Recognition of an RRP5 S1 domain by an antibody Fv

The target is an S1 motif domain of RRP5, an rRNA biogenesis protein from Arabidopsis thaliana. The site spans several strands and adjoining loops and helices, mixing nonpolar surface with an aspartate and several basic side chains.

Target sequence: GMVTKAKVISVDTFGAIVQFSGGLKAMCPLRHMSEFEVTKPRKKFKVGAELVFRVLGCKSKRITVTYK

Starting Fv: VH: QVQLVESGGGVVRPGRSLRLSCAASGFTFSKFGMNWVRQAPGKGLEWVAYISYDGSEKYYRDSVKGRFTISRDDSKNTLYLQMNSLRTEDTAVYYCARGSKSSNPEYSKINILEVWGLGTTVTVSS VL: DIVMTQSPLSLSVTPGEPASISCRSSQSLEFKDFLILLDWYLQKPGHSPQLLIYLDEYQFSGVPDRFSGSGSGTEYTLKISRVEAEDVGVYYCMQGLQWPPTFGQGTKLEIK

Co-folded model of the target and the binder:
């Protein structure tokens, strides 16, 4: 549920990897990059952009976020 | 439409050679690492070889090292597997599979097999 | 090489009932402390394999929500909440942490 800013550090065919200001990293799966189908993820997210994400879950250090 | 189509399979005797091709379409081939995966009749999946997007890194399963060579021709959108000194245990359906693509070198080892071809059958028997 | 061990190797499930497939690795599949390099594939009869779940828990495009993955350390599970006839086939886990990538032996799912 937490909403926070994170920087996009990688954009891949399976989703995006983002980093919070504290240095922790999270996975934004392709399905969570938009409410609509994303066919060109690099056009949706730009490396270096700061975007607002919602945290979906945290399992140990594995954090998943959504941009929906 | 993203598609991979293998060809070049056949029936050969042990010790002979075959060259498999994998024709790619619907995506920018030169940006992806590529894999060969095989499946012997009635058996499970077995990874065979990988080539990086720029061809600078190649990896092979131990049982094919020195006999098989993976290569790519980006101008033809084609992946190859040259198979020399074939053995009966090489009998399998051979699939090409497209790896995932990462924009960050730190995550370049991630190799998710997102797209698979139709397969081509290689039978090595005397 | 990292050894991947699946169980069961075969299961027969009544339609509408859940199914669970386990995969154990000979060492941890954690990468960069926040990713798990474990993927699940399904091979339907007469077809090429297809990706179902990537990086332990994320559903690939077009995969129904009834498929879910979880795990940690060396133990990973694929669950199907309500098995349908179209789910028949052989399921494989695969580790991508070290060369060579290695698959489990496969789990054949049949309808009872």
């Amino acid at each position: 549920g937490m909403v926070t800013k994170a920087k996009v550090i990688s954009v891949d065919t399976f989703g995006a990897i983002v980093q919070f200001s504290g240095g922790l990293k999270a996975m934004c799966p392709l399905r969570h990059m938009s409410e609509f189908e994303v066919t060109k993820p690099r056009k949706k997210f730009k490396v270096g952009a700061e975007l607002v994400f919602r945290v979906l879950g945290c399992k140990s250090k594995r954090i998943t976020v959504t941009y929906k | 439409q993203v598609q991979l189509v293998e060809s070049g399979g056949g029936v050969v005797r042990p010790g002979r050679s075959l060259r498999l091709s994998c024709a790619a379409s619907g995506f920018t081939f030169s940006k992806f690492g590529m894999n060969w995966v095989r499946q012997a009749p009635g058996k499970g999946l077995e990874w065979v070889a990988y080539i990086s997007y720029d061809g600078s890194e190649k990896y092979y399963r131990d049982s094919v090292k020195g006999r098989f060579t993976i290569s790519r021709d980006d101008s033809k959108n084609t992946l190859y597997l040259q198979m020399n000194s074939l053995r009966t245990e090489d009998t399998a359906v051979y699939y090409c599979a497209r790896g995932s693509k990462s924009s960050n070198p730190e995550y370049s080892k991630i190799n998710i097999l997102e797209v698979w071809g139709l397969g081509t059958t290689v039978t090595v028997s005397s | 090489d990292i050894v991947m061990t699946q169980s069961p190797l075969s299961l027969s499930v009544t339609p509408g009932e859940p199914a669970s497939i386990s995969c154990r690795s000979s060492q941890s599949l954690e990468f960069k402390d926040f990713l798990i390099l474990l993927d699940w594939y399904l091979q339907k009869p007469g077809h090429s394999p297809q990706l179902l779940i990537y990086l332990d828990e994320y559903q690939f495009s077009g995969v129904p929500d009834r498929f879910s993955g979880s795990g940690s350390g060396t133990e990973y599970t694929l669950k199907i909440s309500r098995v349908e006839a179209e789910d028949v086939g052989v399921y494989y886990c695969m580790q991508g942490l070290q060369w060579p990538p290695t698959f489990g032996q496969g789990t054949k799912l049949e309808i009872k």

All structures and changes in binding described here are predicted, not measured. Binder residues carry HC or LC for the heavy or light chain, and unprefixed residues belong to the target. Numbering runs sequentially along each chain, not by an antibody scheme. Each mutant is made from, and compared with, the best design so far, called the template.

The first mutant combines HC S102T and HC S103F in CDR-H3 with LC D56N in CDR-L2. Originally, HC S102 hydrogen-bonds to S10 and D12, HC S103 to the V11 backbone, and LC D56 forms a salt bridge with R62. With these substitutions present, the binder's hold is predicted to loosen. HC T102 rests against D12 and F14, HC F103 against V11, D12 and R42, and LC N56 only grazes S60. LC E57 also loses its salt bridge to R62. The added packing probably fails to repay the lost polar bonds.

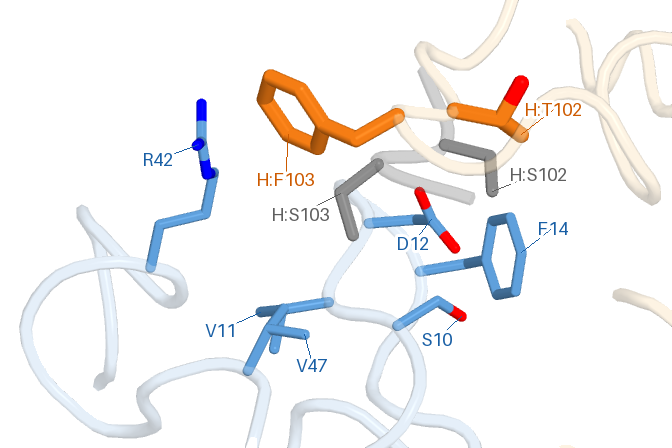
HC S103F and HC S102T near S10, V11, D12, F14 and R42, with old side chains gray, new ones orange and target residues blue. Dashes in these pictures mark polar contacts in a single prediction; only those that persist from model to model count as bonds in the text.

The next mutant carries HC S103L, HC Y107F and LC E57M. These replace the serine bonded to V11, a CDR-H3 tyrosine that touches S10 and I17 and hydrogen-bonds to K25, and a glutamate paired with R62. Its predicted affinity comes out ahead, and it becomes the template. HC L103 lies against D12, T13 and R42, its backbone bonding to D12 and R42. HC F107 meets F14 and I17, LC M57 lies along K59 and R62, and HC N104 gains hydrogen bonds to V11 and D12. Better nonpolar fit and the new bonds plausibly outweigh contacts lost elsewhere with T13 and F14, though no substitution can be credited alone.

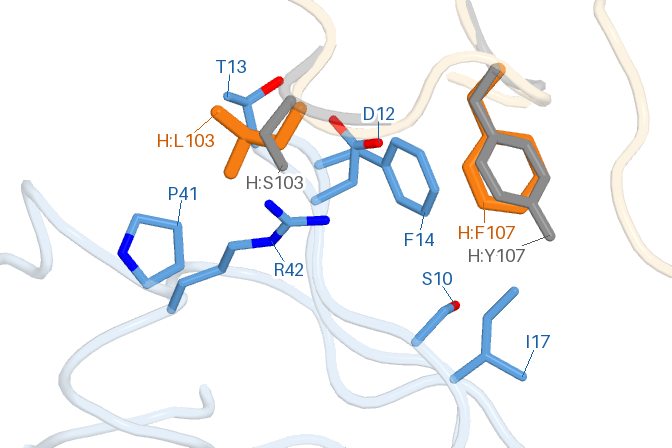
HC S103L and HC Y107F near D12, T13, F14, I17 and R42, with the old binder laid onto the new pose.

LC F34W and LC Y58F alter two aromatic residues. LC F34, in CDR-L1, covers I17, K25, A26 and M27, while LC Y58 sits on M27 and P29. Owing to the pair, the modelled complex weakens. LC F58 keeps the tyrosine's contacts, but LC W34 gives up I17 and K25 for R62, suggesting that the larger ring fits this patch less well.

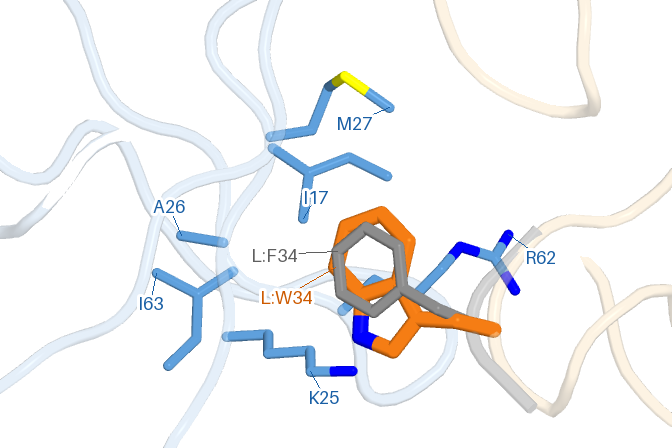
LC F34W near I17, K25, A26, M27 and R62.

HC K101L, HC L103S and LC F34P replace a lysine touching T13, the leuc's contact with D12, T13 and R42, and the ring over I17 and M27. Judged against the template, they confer greatly diminished predicted binding. The pose shifts. HC L101 still touches T13 and HC S103 bonds to V11 again, but HC N104 loses its hydrogen bonds, and LC P34 misses I17 and M27. Shrinking nonpolar side chains on both chains at once is a likely cause.

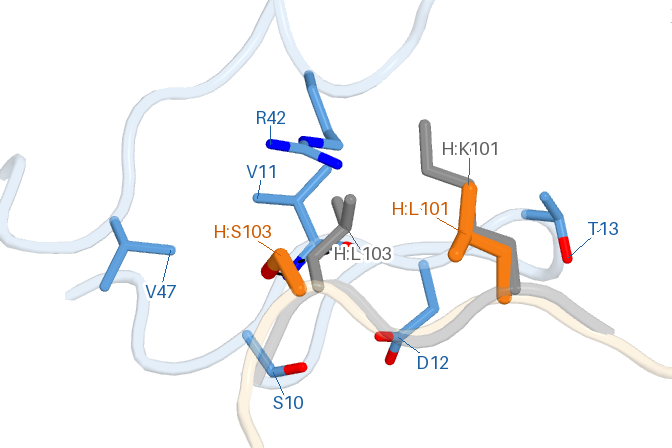
HC L103S and HC K101L near V11, D12, T13 and R42, with the old binder laid onto the new pose.

LC D56Y, made alone, replaces the aspartate paired with R62. With the tyrosine in place, the hold is expected to loosen. LC Y56 leans on R62 and hydrogen-bonds to the K59 backbone, while LC M57 loses R62. Although LC E30 takes up a salt bridge to that arginine, it apparently does not make up for the original.

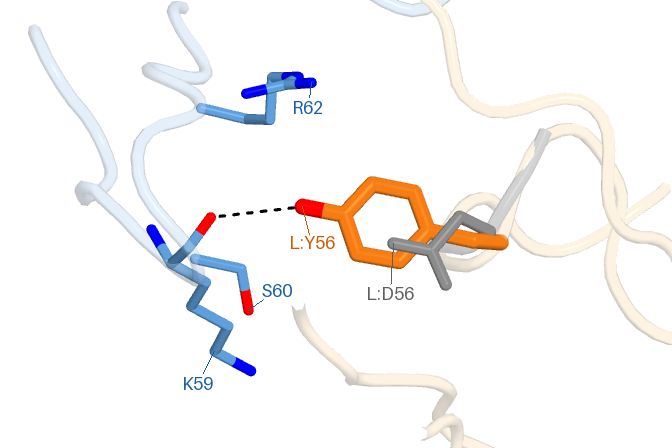
LC D56Y near K59, S60 and R62.

HC S100R changes a CDR-H3 serine that has no consistent contact in the template. The computed affinity comes out ahead, and the substitution is kept. HC R100 forms a salt bridge with D12, hydrogen-bonds to T13 and lies against F14. Arginine seems to supply both the reach and the complementary charge that serine lacks, outweighing the loss of packing by HC K101 and HC I110.

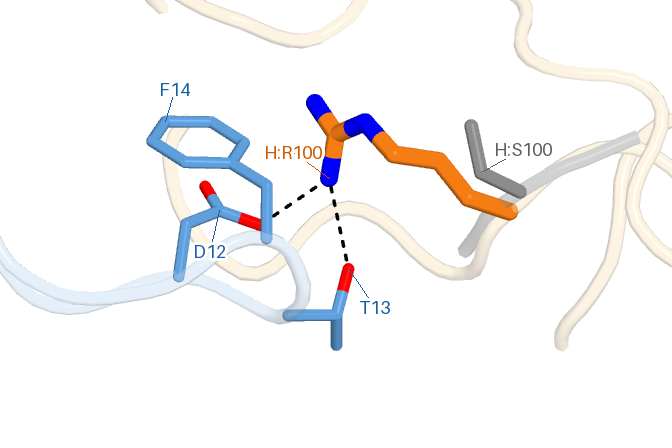
HC S100R near D12, T13 and F14.

In the same loop, HC S102N and HC I112Y replace a serine that only brushes D12 and an isoleucine with no lasting contact. Owing to these substitutions, the predicted complex strengthens, and both enter the template. HC N102 remains marginal, whereas HC Y112 settles against F14. HC I110 regains F14, and HC F107 reaches S10. Fuller enclosure of F14 is the likeliest explanation, although the tyrosine is not tested alone.

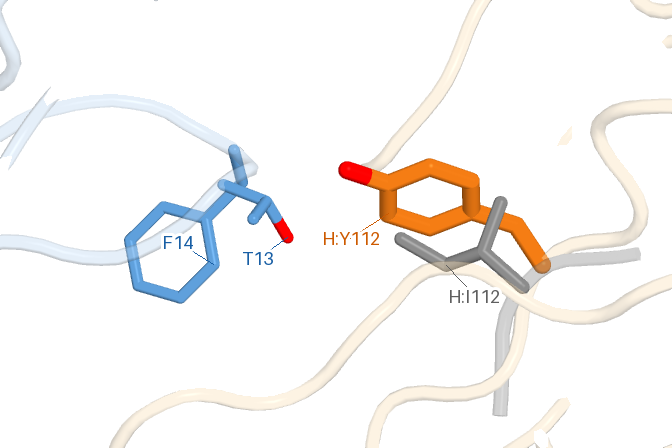
HC I112Y near T13 and F14.

HC L103W enlarges the residue lying against D12, T13 and R42. Compared with the template, it confers much poorer predicted binding. The tryptophan retains that packing and adds P41, but its backbone bond to R42 disappears, as do the side-chain hydrogen bonds of HC N104 to V11 and D12. The bulky ring may push the loop out of its bonding geometry.

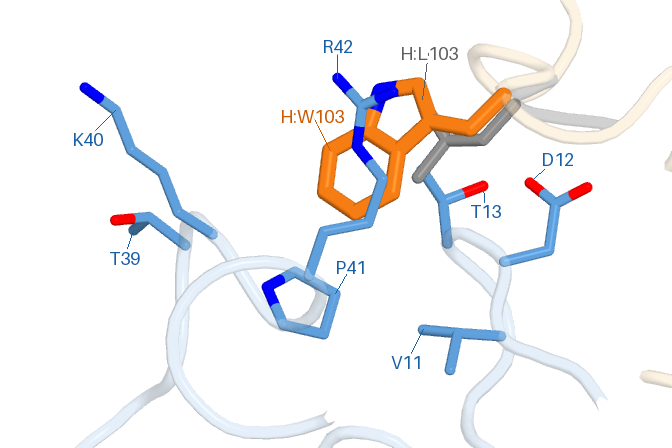
HC L103W near V11, D12, T13, P41 and R42.

Another mutant joins HC N102K, HC N104K and LC Y58F. HC N102 scarcely meets D12, HC N104 bonds to V11 and D12, and LC Y58 rests on M27 and P29. When all three substitutions are present, the hold is predicted to loosen sharply. No reliable pose emerges, so new contacts cannot explain the result. Loss of the HC N104 bonds is one possibility.

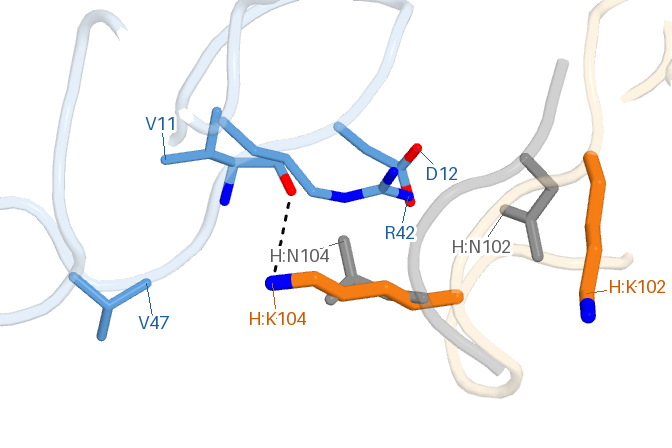
HC N104K and HC N102K with V11, D12, R42 and V47.

HC L103Q puts a polar amide where leucine meets D12, T13 and R42. Set against the template, its predicted affinity falls behind. Glutamine keeps the backbone bonds and touches T13 and P41, but no longer packs against D12 or R42, and the HC N104 side chain again loses its bonds. Leucine's compact nonpolar shape may help to position its neighbour.

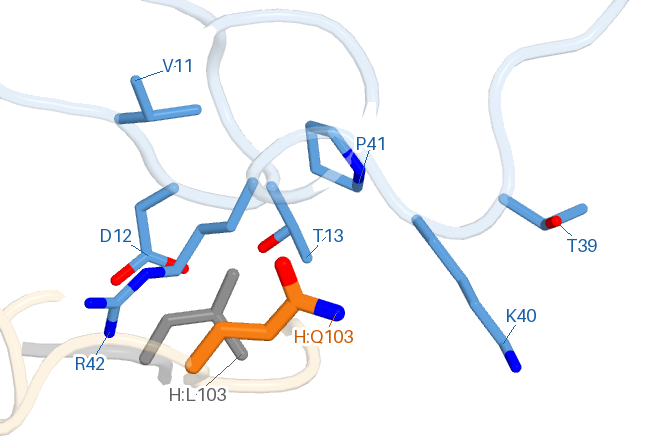
HC L103Q near V11, D12, T13, P41 and R42.

HC Y112N, LC D56L and LC Y58F change, respectively, a ring on F14, the charge partner of R62 and the ring on M27 and P29. As a result, the modelled complex weakens greatly. HC N112 makes no stable contact and LC L56 only skims S60, while LC F58 packs as before. The lost F14 contact and salt bridge are the likely costs, even though LC E30 again pairs with R62.

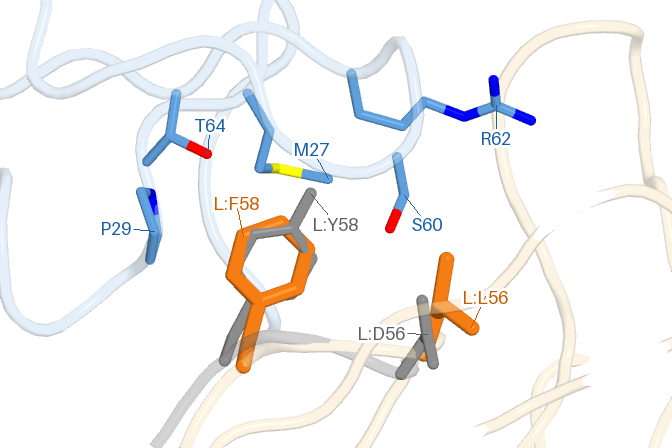
LC Y58F and LC D56L near M27, P29, S60 and R62.

HC L103Q is next combined with LC I36W and LC M57S. The leucine touches D12, T13 and R42, LC I36 in CDR-L1 touches R62, and LC M57 touches K59 and R62. Judged against the template, the set confers far weaker computed binding. Here HC Q103 keeps the leucine's contacts, LC W36 rests on R62 and LC S57 hydrogen-bonds to it. However, the K59 contact goes, LC F34 leaves A26 and M27, and HC F107 leaves S10, so the cost may lie partly in disturbed packing elsewhere.

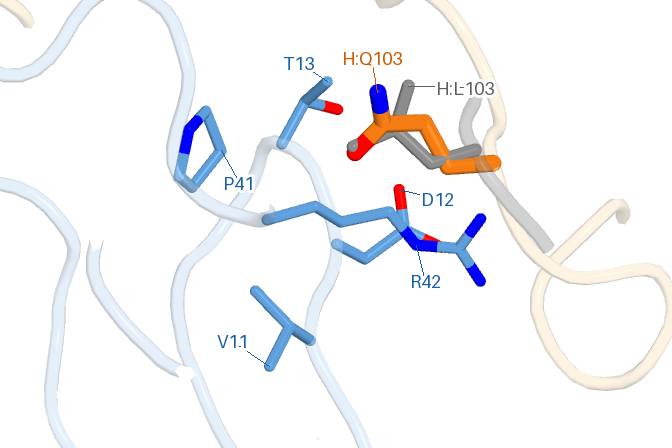
HC L103Q near D12, T13 and R42.

HC L103K, LC I36W and LC M57E vary the same positions, the first beside D12, T13 and R42 and the others flanking R62. Provided these are present, the hold is expected to slacken markedly. LC E57 forms a salt bridge with R62, but LC W36 makes only glancing contact, and HC K103 loses T13 and its backbone bond to R42. Poorer packing, and perhaps repulsion between the lysine and R42, appear to outweigh the new charge pair.

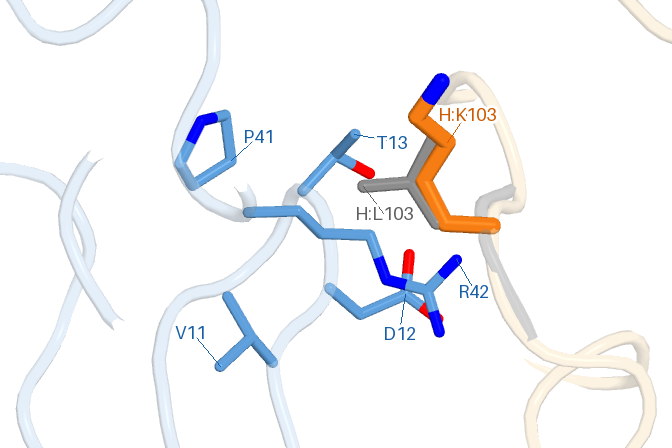
HC L103K near D12, T13, P41 and R42.

HC N102S, HC F107Y and HC Y112I restore starting residues. In the template, HC N102 grazes D12, HC F107 spans S10, D12, F14 and I17, and HC Y112 meets F14. The mutant's predicted affinity comes out behind. HC S102 stays marginal, HC Y107 keeps only F14, and HC I112 disengages, while LC F34 loses I17, K25 and A26. This suggests that the aromatic residues of the two chains support one another's placement.

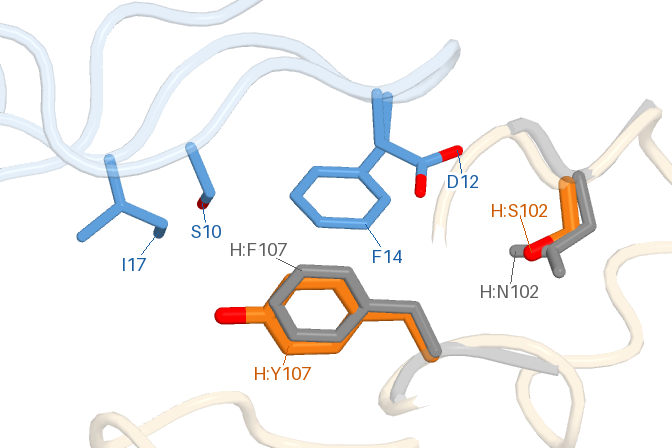
HC F107Y and HC N102S near S10, D12, F14 and I17.

HC L103Y, HC F107L and LC F34T replace the leucine beside R42 and the two phenylalanines that share I17. Owing to these substitutions, the computed complex becomes much weaker. HC Y103, like tryptophan, gains P41 but loses the backbone bond to R42. HC L107 reaches only F14, and LC T34 merely brushes R62. Removing the rings from the strand surface probably accounts for part of the decline.

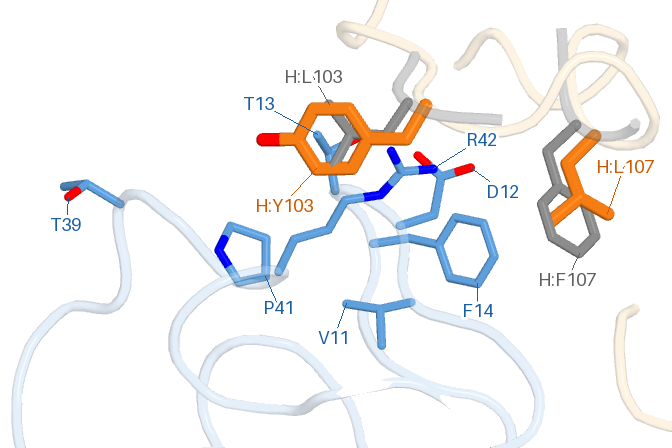
HC L103Y and HC F107L near D12, T13, F14, P41 and R42.

LC D56Y is tried on the present template, where the aspartate still lies against R62 and pairs with its charge. Relative to that template, it confers diminished predicted binding. As before, the tyrosine bonds to the K59 backbone and touches R62, LC M57 loses R62, and LC E30 forms a salt bridge to it. The repetition supports a preference for a small acidic residue here.

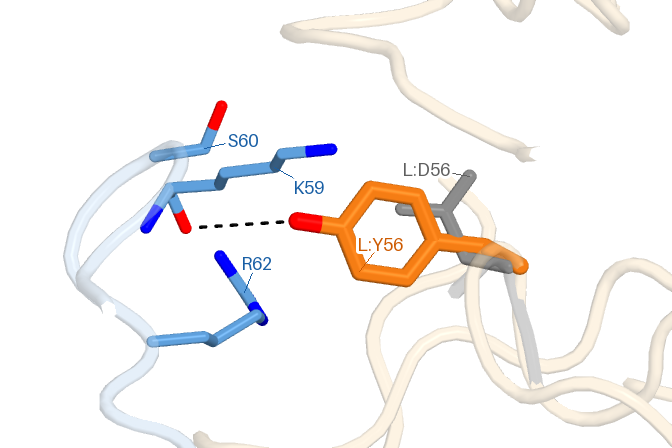
LC D56Y beside K59, S60 and R62.

The best design carries HC S100R, HC S102N, HC S103L, HC Y107F, HC I112Y and LC E57M. It is predicted to bind far better than the starting Fv, and its interface is modelled with confidence.

Final Fv: VH: QVQLVESGGGVVRPGRSLRLSCAASGFTFSKFGMNWVRQAPGKGLEWVAYISYDGSEKYYRDSVKGRFTISRDDSKNTLYLQMNSLRTEDTAVYYCARGRKNLNPEFSKINYLEVWGLGTTVTVSS VL: DIVMTQSPLSLSVTPGEPASISCRSSQSLEFKDFLILLDWYLQKPGHSPQLLIYLDMYQFSGVPDRFSGSGSGTEYTLKISRVEAEDVGVYYCMQGLQWPPTFGQGTKLEIK

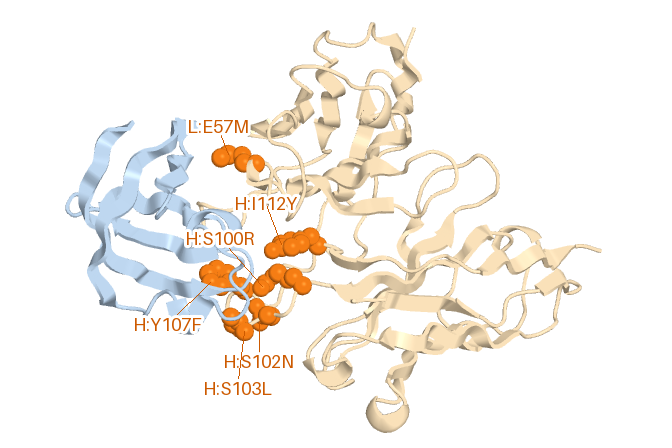
The whole final complex, with the target pale blue, the binder pale orange and side chains that differ from the start as orange spheres.

The predictions favor a CDR-H3 that bonds to V11, D12 and T13 while surrounding F14. That means arginine at HC 100, leucine at HC 103 and asparagine at HC 104, with phenylalanine at HC 107 and tyrosine at HC 112. HC 102 makes little direct contact. On the light chain, they favor phenylalanine at LC 34 over the I17 and M27 patch, and aspartate at LC 56 facing R62, with isoleucine at LC 36 and methionine at LC 57 alongside. Single substitutions support the choices at HC 100, HC 103 and LC 56, whereas the rest are inferred from combined changes.

The predictions disfavor aromatic or polar residues at HC 103, removal of the charge at LC 56, and combinations that resize LC F34, enlarge LC I36 or strip the rings from around F14. LC Y58F appears only in unfavorable combinations, so its own effect is unresolved. At this site, a new contact tends not to help when it costs existing hydrogen bonds, aromatic packing or the LC D56 salt bridge.